Edits to an antibody Fv against a regulatory protein from Micromonosporaceae

Target sequence: MKIYVDTAGKQLTASKDPEPKNDQHGKQRNEKDTGRPLWSTQVFVMDETGGEVIAVTTAGEKPSVRQGQLVQPVQLEAVPWSMEQNGKARSGVSFRAAEIKAVEVRTAK

Starting Fv, numbered sequentially along each chain: VH: EVKLVESGGGLVKPGGSLKLSCTASGIESDVLFESWVRQIPEKRLEWVASIMGRKKSKYPDSVKGRFTISRDNVRNILYLQMSSLRSEDTALYYCARLFLLLYWGQGTLVTVSS VL: DIVMTQAAFSNPVTLGTSASISCRSTKSLVNSNGLIFFYWYLQKPGQSPQLLIYQVSFRVSGVPDRFSSSGSGTDFTLRISRVEAEDVGVYYCAQNLQFRHTFGGGTKLEIK

Computed backbone of the complex, before any changes:
């Protein structure tokens, strides 16, 4: 079951430039089904409770956004994960999107 | 195209009350950051209220306890209830939208004079 | 609250030359994630304020590229190359680091 994140009304800002999402050997990972390269973009998500940073994974072209720019992830998905490490359970949530678009900020006049 | 229109300004005596309204046209029904900013005659811009997530409000000390920002979510109208008005509250009051204060109305004038 | 300070008047400029407007904050505007919550607004005569630049250096769409802005931490500069008559007005710097907006007093751009 896919879990999509509702970003309506939130302000999302790239907190860093997009970076290749690398494996443990420093090589850029690829999307399993398509072979497209993976990118990671840190996004500052701001709402009435304050702000938090998430890392959003995309596949394909490097997102055309940069640090400080308002952004909108398309089809933002929260992906729960769990694993055992040294006999202990660990869990978390990762994030991925179909793409990350720069938000056009235009003058009223 | 987003258009904001303020109304409800006027002349009021010190100690009085007014309720300002801001209506929006164009498509921004999911905006979660809305503000009132006033311009004191001759230059100064001063933020006076914000509402975030349609619930949480913030105010500077100059108006805290006297001004209340609120919304009618059904009619999509932003309000500023002002009470215990003082002469220094005389200003042109703008509503503005987004955290960036990107969209501004034309303002509604509030004059507090004895 | 964070105080934003700017001179009330720019040095008068000749049309077609460059102008520079400075702004200083009493505290760093950088958040824990390296984002800088600093903005420039222009109020042309008879109009509402309009956003020109956000997050220090990003121009709002439709703002000519002769407008540029730079700075860090507490000191910020707006530069206008090839000043045109339509650039006259009052320029405000602003911050909203802790969801508590404050504005500079405004700098009036003067043409010789």
């Amino acid at each position: 079951m896919k879990i999509y994140v509702d970003t309506a009304g939130k302000q999302l800002t790239a907190s860093k430039d997009p970076e290749p999402k690398n494996d443990q050997h420093g090589k850029q990972r690829n999307e399993k089904d398509t072979g497209r390269p993976l990118w990671s973009t840190q996004v500052f998500v701001m709402d009435e409770t304050g702000g938090e940073v998430i890392a959003v994974t995309t596949a394909g072209e490097k997102p055309s956004v940069r640090q400080g720019q308002l952004v909108q992830p398309v089809q933002l998905e929260a992906v729960p994960w769990s694993m055992e490490q040294n006999g202990k359970a660990r869990s978390g949530v990762s994030f991925r999107a179909a793409e990350i678009k720069a938000v056009e900020v235009r003058t009223a006049k | 195209e987003v258009k904001l229109v303020e109304s409800g300004g006027g002349l009021v005596k010190p100690g009085g009350s007014l309720k300002l309204s801001c209506t929006a046209s164009g498509i921004e029904s999911d905006v979660l950051f809305e503000s009132w900013v006033r311009q004191i005659p001759e230059k100064r811009l001063e933020w006076v209220a914000s509402i975030m997530g349609r619930k949480k409000s913030k105010y500077p000390d100059s108006v805290k306890g006297r001004f209340t920002i609120s919304r009618d979510n059904v009619r999509n109208i932003l309000y500023l209830q002002m009470s215990s008005l003082r002469s220094e509250d005389t200003a042109l009051y703008y509503c503005a939208r987004l955290f960036l204060l990107l969209y501004w109305g034309q303002g509604t004038l509030v004059t507090v004079s004895s | 609250d964070i105080v934003m300070t700017q001179a009330a008047f720019s040095n008068p400029v000749t049309l077609g030359t460059s102008a520079s407007i400075s702004c200083r904050s009493t505290k760093s505007l950088v958040n824990s994630n390296g984002l800088i919550f600093f903005y420039w607004y222009l109020q042309k005569p008879g109009q509402s304020p309009q956003l020109l630049i956000y997050q220090v250096s990003f121009r709002v769409s439709g703002v000519p590229d002769r407008f540029s802005s730079s700075g860090s931490g507490t000191d910020f500069t707006l530069r206008i190359s090839r000043v045109e008559a339509e650039d006259v007005g009052v320029y405000y710097c602003a911050q909203n680091l802790q969801f508590r907006h404050t504005f500079g007093g405004g700098t009036k751009l003067e043409i010789k």

All structures and binding outcomes here were computational predictions, and none was measured experimentally.

1. Light-chain F99L lowered predicted affinity. The CDR-L3 phenylalanine had rested against M46 on a target strand, whereas leucine only grazed it. The smaller side chain probably lost some of the favorable contact between an aromatic ring and methionine. The starting design remained the parent sequence.

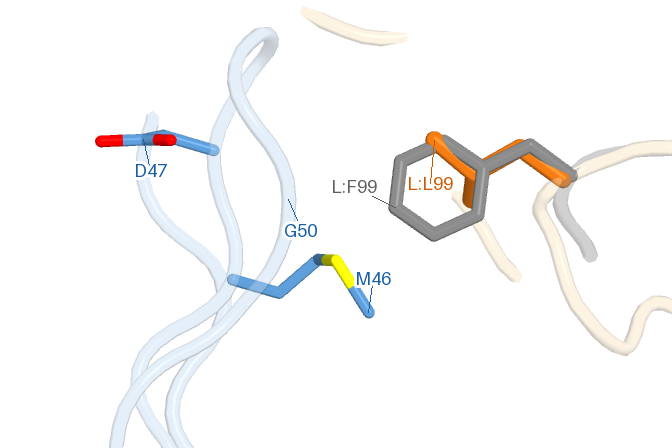
Light-chain F99L near target M46, D47 and G50, with the old side chain gray, the new one orange and target residues blue. In every panel, a dashed line is a polar contact in that particular model; the text follows the consensus of the predictions, so the two can differ.

2. Heavy-chain M52L left predicted affinity about level. In CDR-H2, leucine lay against target E48 as methionine had, and heavy-chain L32 gained contact with target D47. The similarly sized nonpolar side chains seemed interchangeable here, and the edit was not kept.

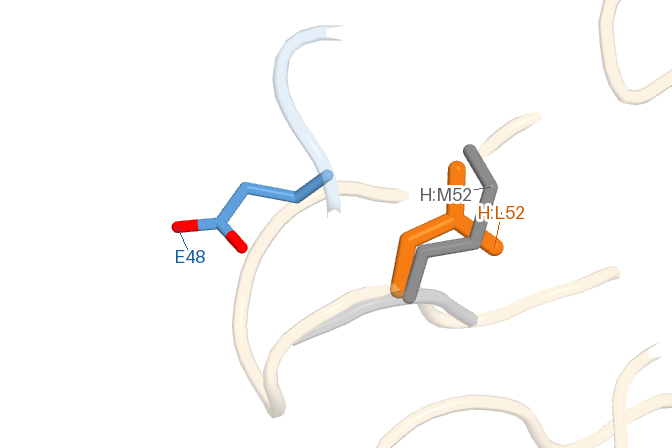
Heavy-chain M52L beside target E48.

3. With heavy-chain F33M and light-chain Y54H, predicted affinity fell sharply. F33 in CDR-H1 had contacted target D47, while the framework residue Y54 had covered target L70 and V105. The variant could not be placed reliably on the target. Histidine may have suited that nonpolar patch poorly, but either edit could have caused the loss.

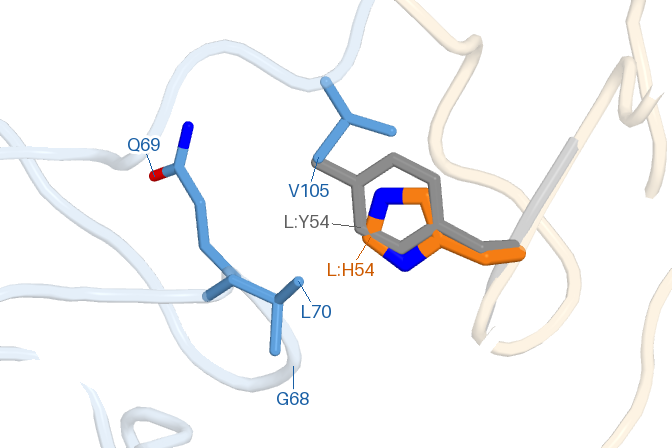
Light-chain Y54H, laid onto the parent pose, near target L70 and V105.

4. Light-chain N33F and L35H gave a variant predicted to bind far more weakly. In CDR-L1, N33 had met target F44 and V53, and L35 had lain across target T13, S15 and F44. No dependable binding geometry emerged, so the effects of the added rings could not be separated.

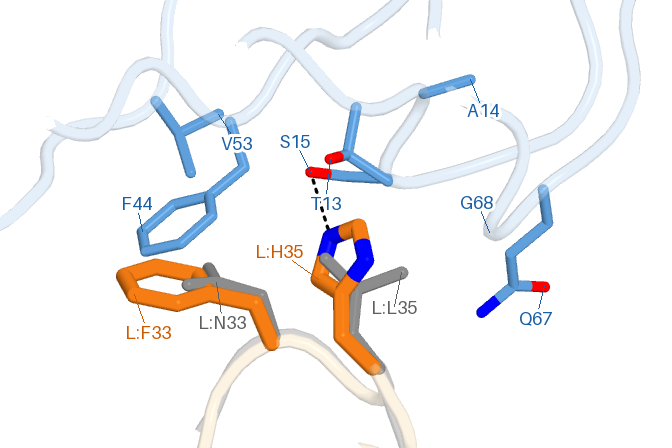
Light-chain N33F and L35H near target T13, S15, F44 and V53.

5. Heavy-chain L98E and L102A raised predicted affinity. Within CDR-H3, neither leucine nor glutamate at position 98 touched the target consistently. L102 had pressed against target V105 and R106, whereas alanine only brushed R106 and A108. These contacts did not explain the gain, and neither edit was tested alone. Both entered the parent sequence.

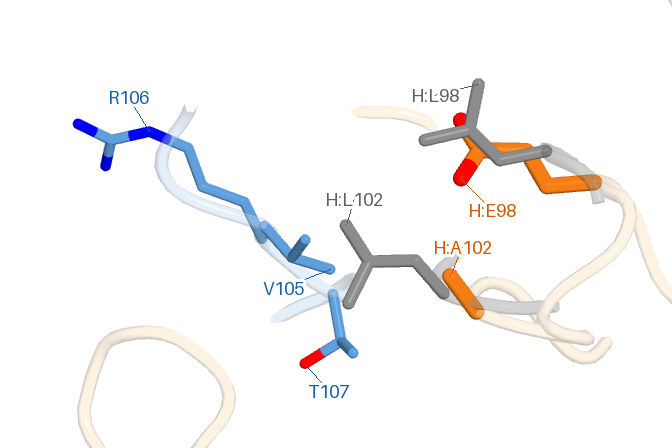
Heavy-chain L98E and L102A with target V105, R106 and T107.

6. Heavy-chain G53V with light-chain Y54N caused a large fall in predicted affinity. G53 in CDR-H2 had skimmed target E48, and Y54 had covered target L70 and V105. The variant's placement was uncertain. Valine could have strained a loop that relied on glycine, or asparagine could have left the nonpolar patch uncovered.

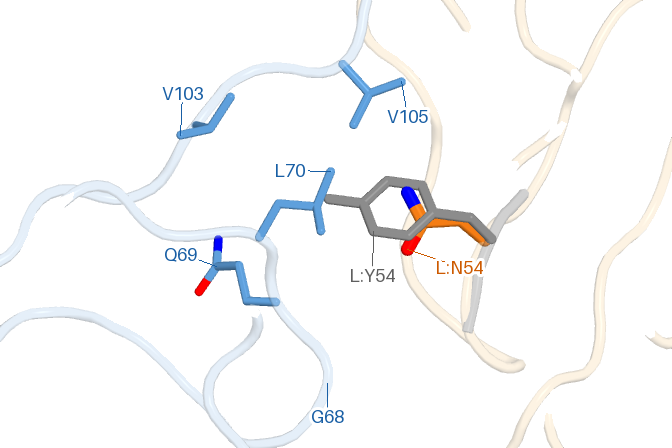
Light-chain Y54N, superimposed on the parent pose, near target L70 and V105.

7. After light-chain L35N and F58T, predicted affinity fell steeply. L35 had contacted target T13, S15 and F44, while F58 in CDR-L2 had lain along target R66, G68 and Q69. Both edits exchanged a hydrophobic side chain for a small polar one. With no reliable complex, this trial could not apportion the loss.

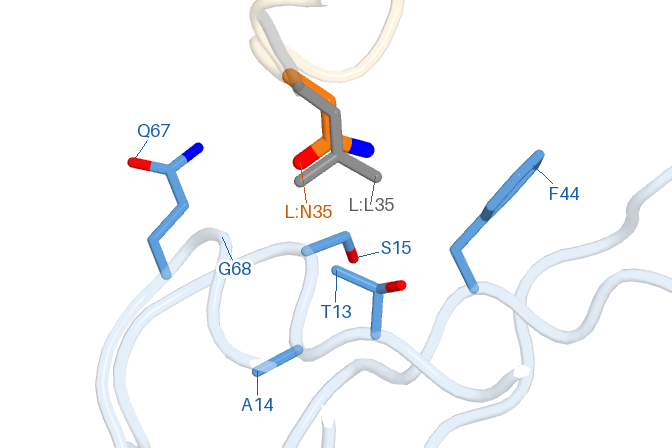
Light-chain L35N, laid onto the parent pose, near target T13, S15 and F44.

8. Heavy-chain D30N made little difference to predicted affinity. The CDR-H1 aspartate had lightly touched target A8 and G9, and asparagine settled against A8. The negative charge appeared unimportant beside this uncharged part of the loop. The parent sequence retained D30.

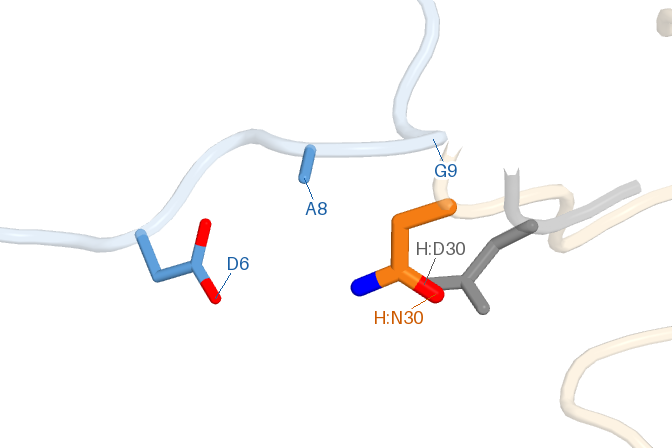
Heavy-chain D30N near target D6, A8 and G9.

9. The variant carrying heavy-chain L32H and light-chain Y54F was predicted to bind much more weakly. In the parent sequence, CDR-H1 L32 had contacted target D47; histidine instead met A8 and G9 and hydrogen-bonded to the G9 backbone. Light-chain F54 lost the tyrosine's contacts with target L70 and V105 and only grazed G68. The binder shifted, and heavy-chain F99 gained a backbone hydrogen bond to target Q11. The new bonds apparently did not compensate for the disruption, which either edit might have triggered.

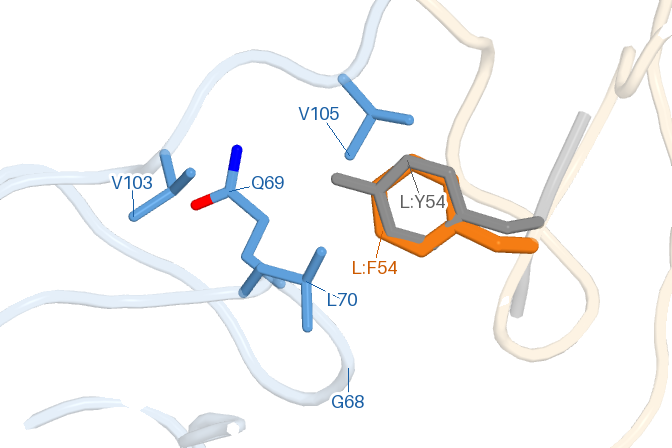
Light-chain Y54F near target G68, L70 and V105.

10. Light-chain L35Y sharply reduced predicted affinity. Leucine had fitted against T13, S15 and F44 of the target, but the tyrosine variant had no well-defined placement. Together with the histidine and asparagine variants, this suggested a site suited to a compact aliphatic side chain, although only tyrosine was tested alone.

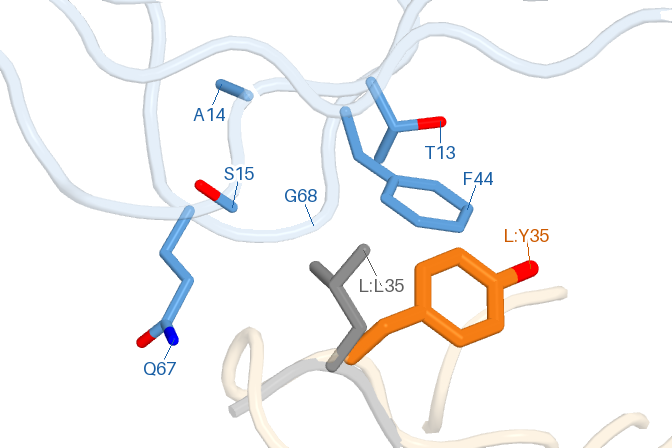
Light-chain L35Y, overlaid on the parent pose, near target T13, S15 and F44.

11. With light-chain F58T alone, predicted affinity again fell a long way. Phenylalanine had offered a broad face to the target loop at R66, G68 and Q69, where glycine leaves the backbone accessible. Threonine probably could not cover that surface, and no reliable complex was obtained. This edit was therefore enough to account for trial 7, leaving the effect of L35N unknown.

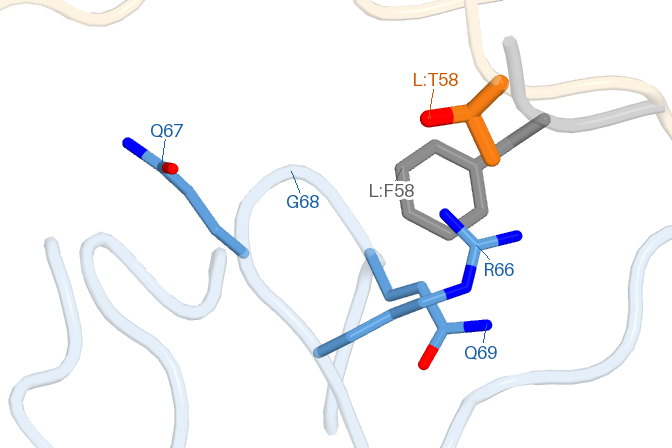
Light-chain F58T beside target R66, Q67, G68 and Q69.

12. Light-chain N33Y and F99L produced a variant predicted to bind more tightly. By this stage N33 contacted only target V53, whereas tyrosine reached both V53 and F44, a plausible match of a ring to an aromatic and aliphatic surface. L99 maintained contact with target M46. F99L alone had been unfavorable in trial 1, but in a different parent sequence, and N33Y was never isolated. The pair was carried forward.

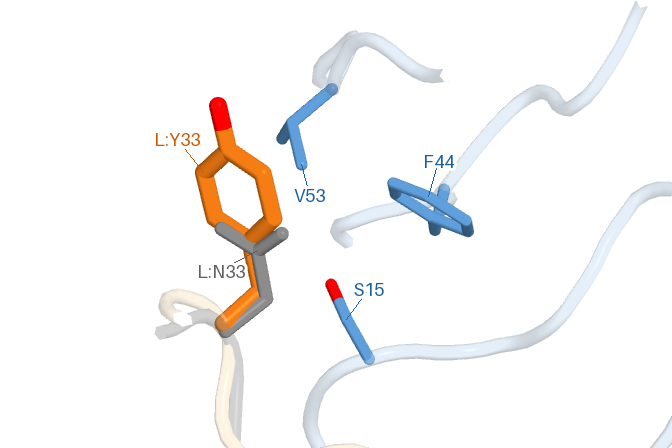
Light-chain N33Y near target S15, F44 and V53.

13. Predicted affinity fell heavily with light-chain Y33L and V60E. Y33 had covered target F44 and V53, and V60 in CDR-L2 had adjoined target V105 and R106. The variant's position on the target was unresolved. Losing the ring or placing a charge beside V105 could each have been costly, despite the nearby arginine.

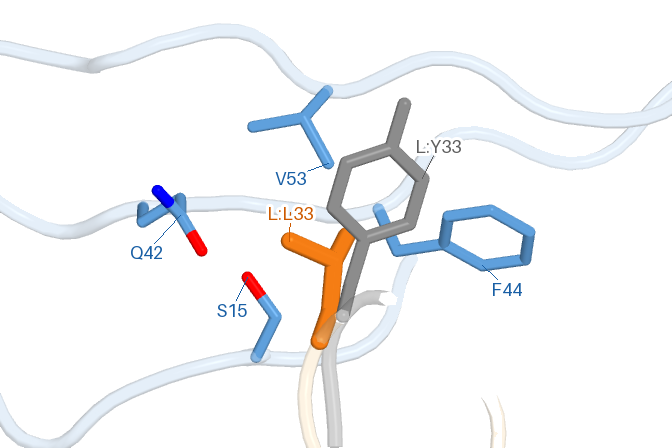
Light-chain Y33L, laid onto the parent pose, near target F44 and V53.

14. Heavy-chain F99W increased predicted affinity. This CDR-H3 phenylalanine had contacted target Q11 and M46. Tryptophan preserved those contacts, extended to D47 and formed a hydrogen bond with the G9 backbone. Its larger ring system and indole NH probably suited a site combining nonpolar surface with an available carbonyl. W99 joined the parent sequence.

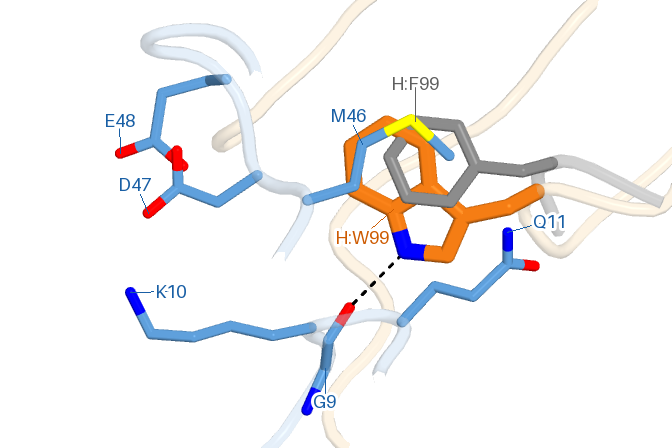
Heavy-chain F99W among target G9, Q11, M46 and D47.

15. Heavy-chain L100R and Y103F were together predicted to weaken binding greatly. In CDR-H3, arginine still contacted target L70 and V105, as leucine had, but brought a charge to a hydrophobic patch. Y103 had rested on target T107 and A108, whereas phenylalanine only skimmed R106. Heavy-chain W99 also lost its hydrogen bond to G9 and its contact with D47. The disturbance thus spread beyond the edited positions, though neither edit could be singled out.

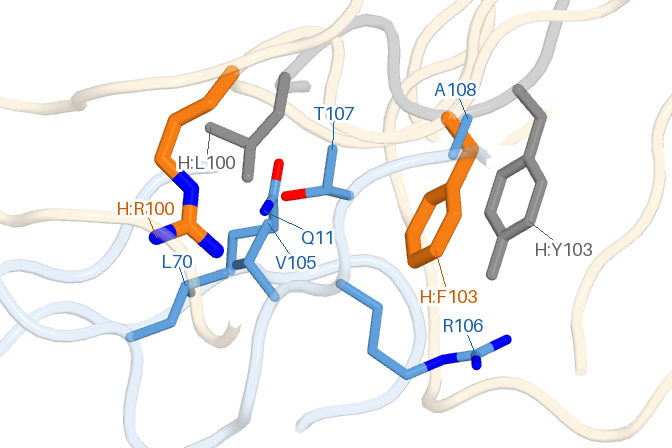
Heavy-chain L100R and Y103F near target L70, V105, R106, T107 and A108.

16. With heavy-chain K56N, predicted affinity fell. The CDR-H2 lysine had made only slight contact with target E48, while asparagine sat closer and hydrogen-bonded to its backbone. The added contact did not explain the decline. One possibility was the loss of longer-range attraction between lysine and this acidic loop.

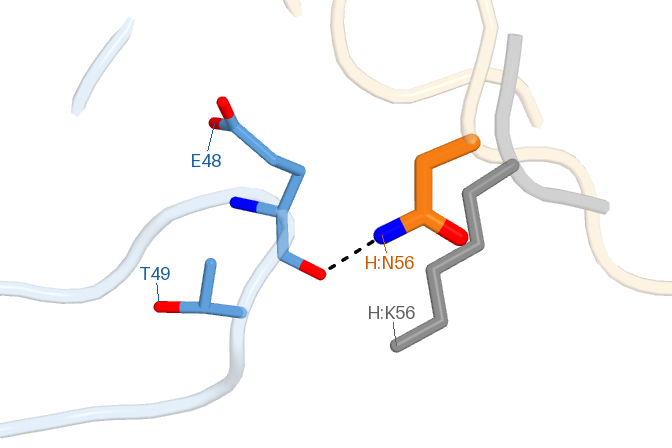
Heavy-chain K56N near target E48 and T49.

17. Heavy-chain A102S left predicted affinity essentially unchanged. Both side chains only brushed target R106, T107 and A108, so the added hydroxyl apparently found no useful partner. Alanine was retained.

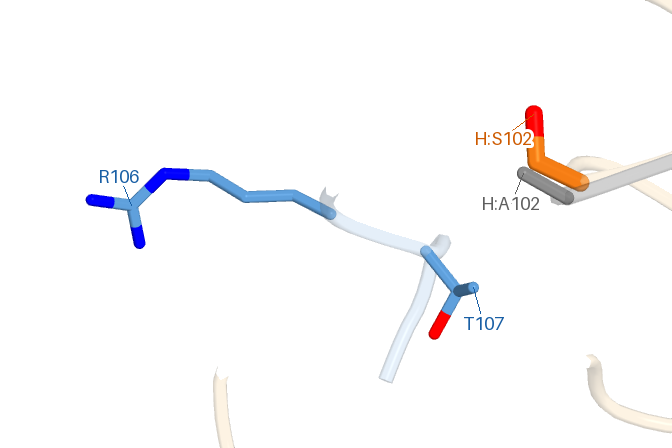
Heavy-chain A102S near target R106 and T107.

The best design was the parent sequence established in trial 14, carrying heavy-chain L98E, F99W and L102A and light-chain N33Y and F99L. It had a confidently modelled interface and was predicted to bind far more tightly than the starting Fv.

Final sequence: VH: EVKLVESGGGLVKPGGSLKLSCTASGIESDVLFESWVRQIPEKRLEWVASIMGRKKSKYPDSVKGRFTISRDNVRNILYLQMSSLRSEDTALYYCAREWLLAYWGQGTLVTVSS VL: DIVMTQAAFSNPVTLGTSASISCRSTKSLVNSYGLIFFYWYLQKPGQSPQLLIYQVSFRVSGVPDRFSSSGSGTDFTLRISRVEAEDVGVYYCAQNLQLRHTFGGGTKLEIK

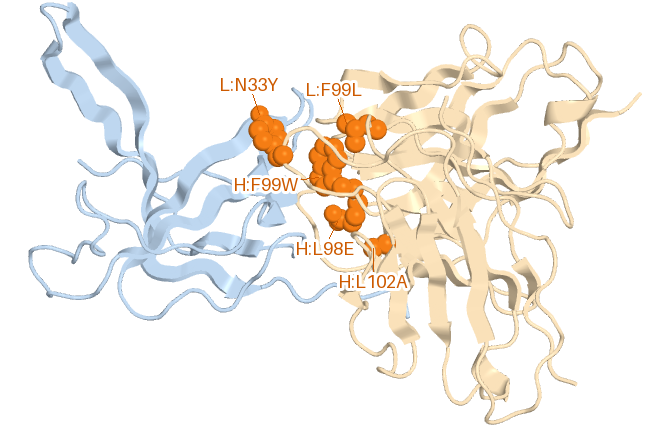
The final complex, with the target pale blue, the binder pale orange and side chains that differ from the start as orange spheres.

The predictions favored aromatic and aliphatic side chains closely matched to the target's surface. The clearest single-edit evidence supported heavy-chain tryptophan 99 against target Q11, M46 and D47, with a hydrogen bond to G9; light-chain leucine 35 against target T13, S15 and F44; and light-chain phenylalanine 58 along the target's R66–Q69 loop.

Paired edits gave less certain support to light-chain tyrosine 33 over target F44 and V53, and to light-chain tyrosine 54 and heavy-chain leucine 100 over target L70 and V105. Near the target's C-terminus, the preferred design retained light-chain V60 and heavy-chain Y103, along with light-chain S61, which hydrogen-bonded to target E104 and the V105 backbone but was never varied. Lysine was favored over asparagine at heavy-chain 56, near target E48, while heavy-chain 30, 52 and 102 tolerated conservative exchanges.

The predictions argued against a bulky ring at light-chain 35, a small polar residue at light-chain 58 and, more tentatively, replacing light-chain Y54 or introducing charge beside target L70 and V105. An extra hydrogen bond did not guarantee improvement: it accompanied a predicted gain where the existing contacts were preserved and no charge was given up.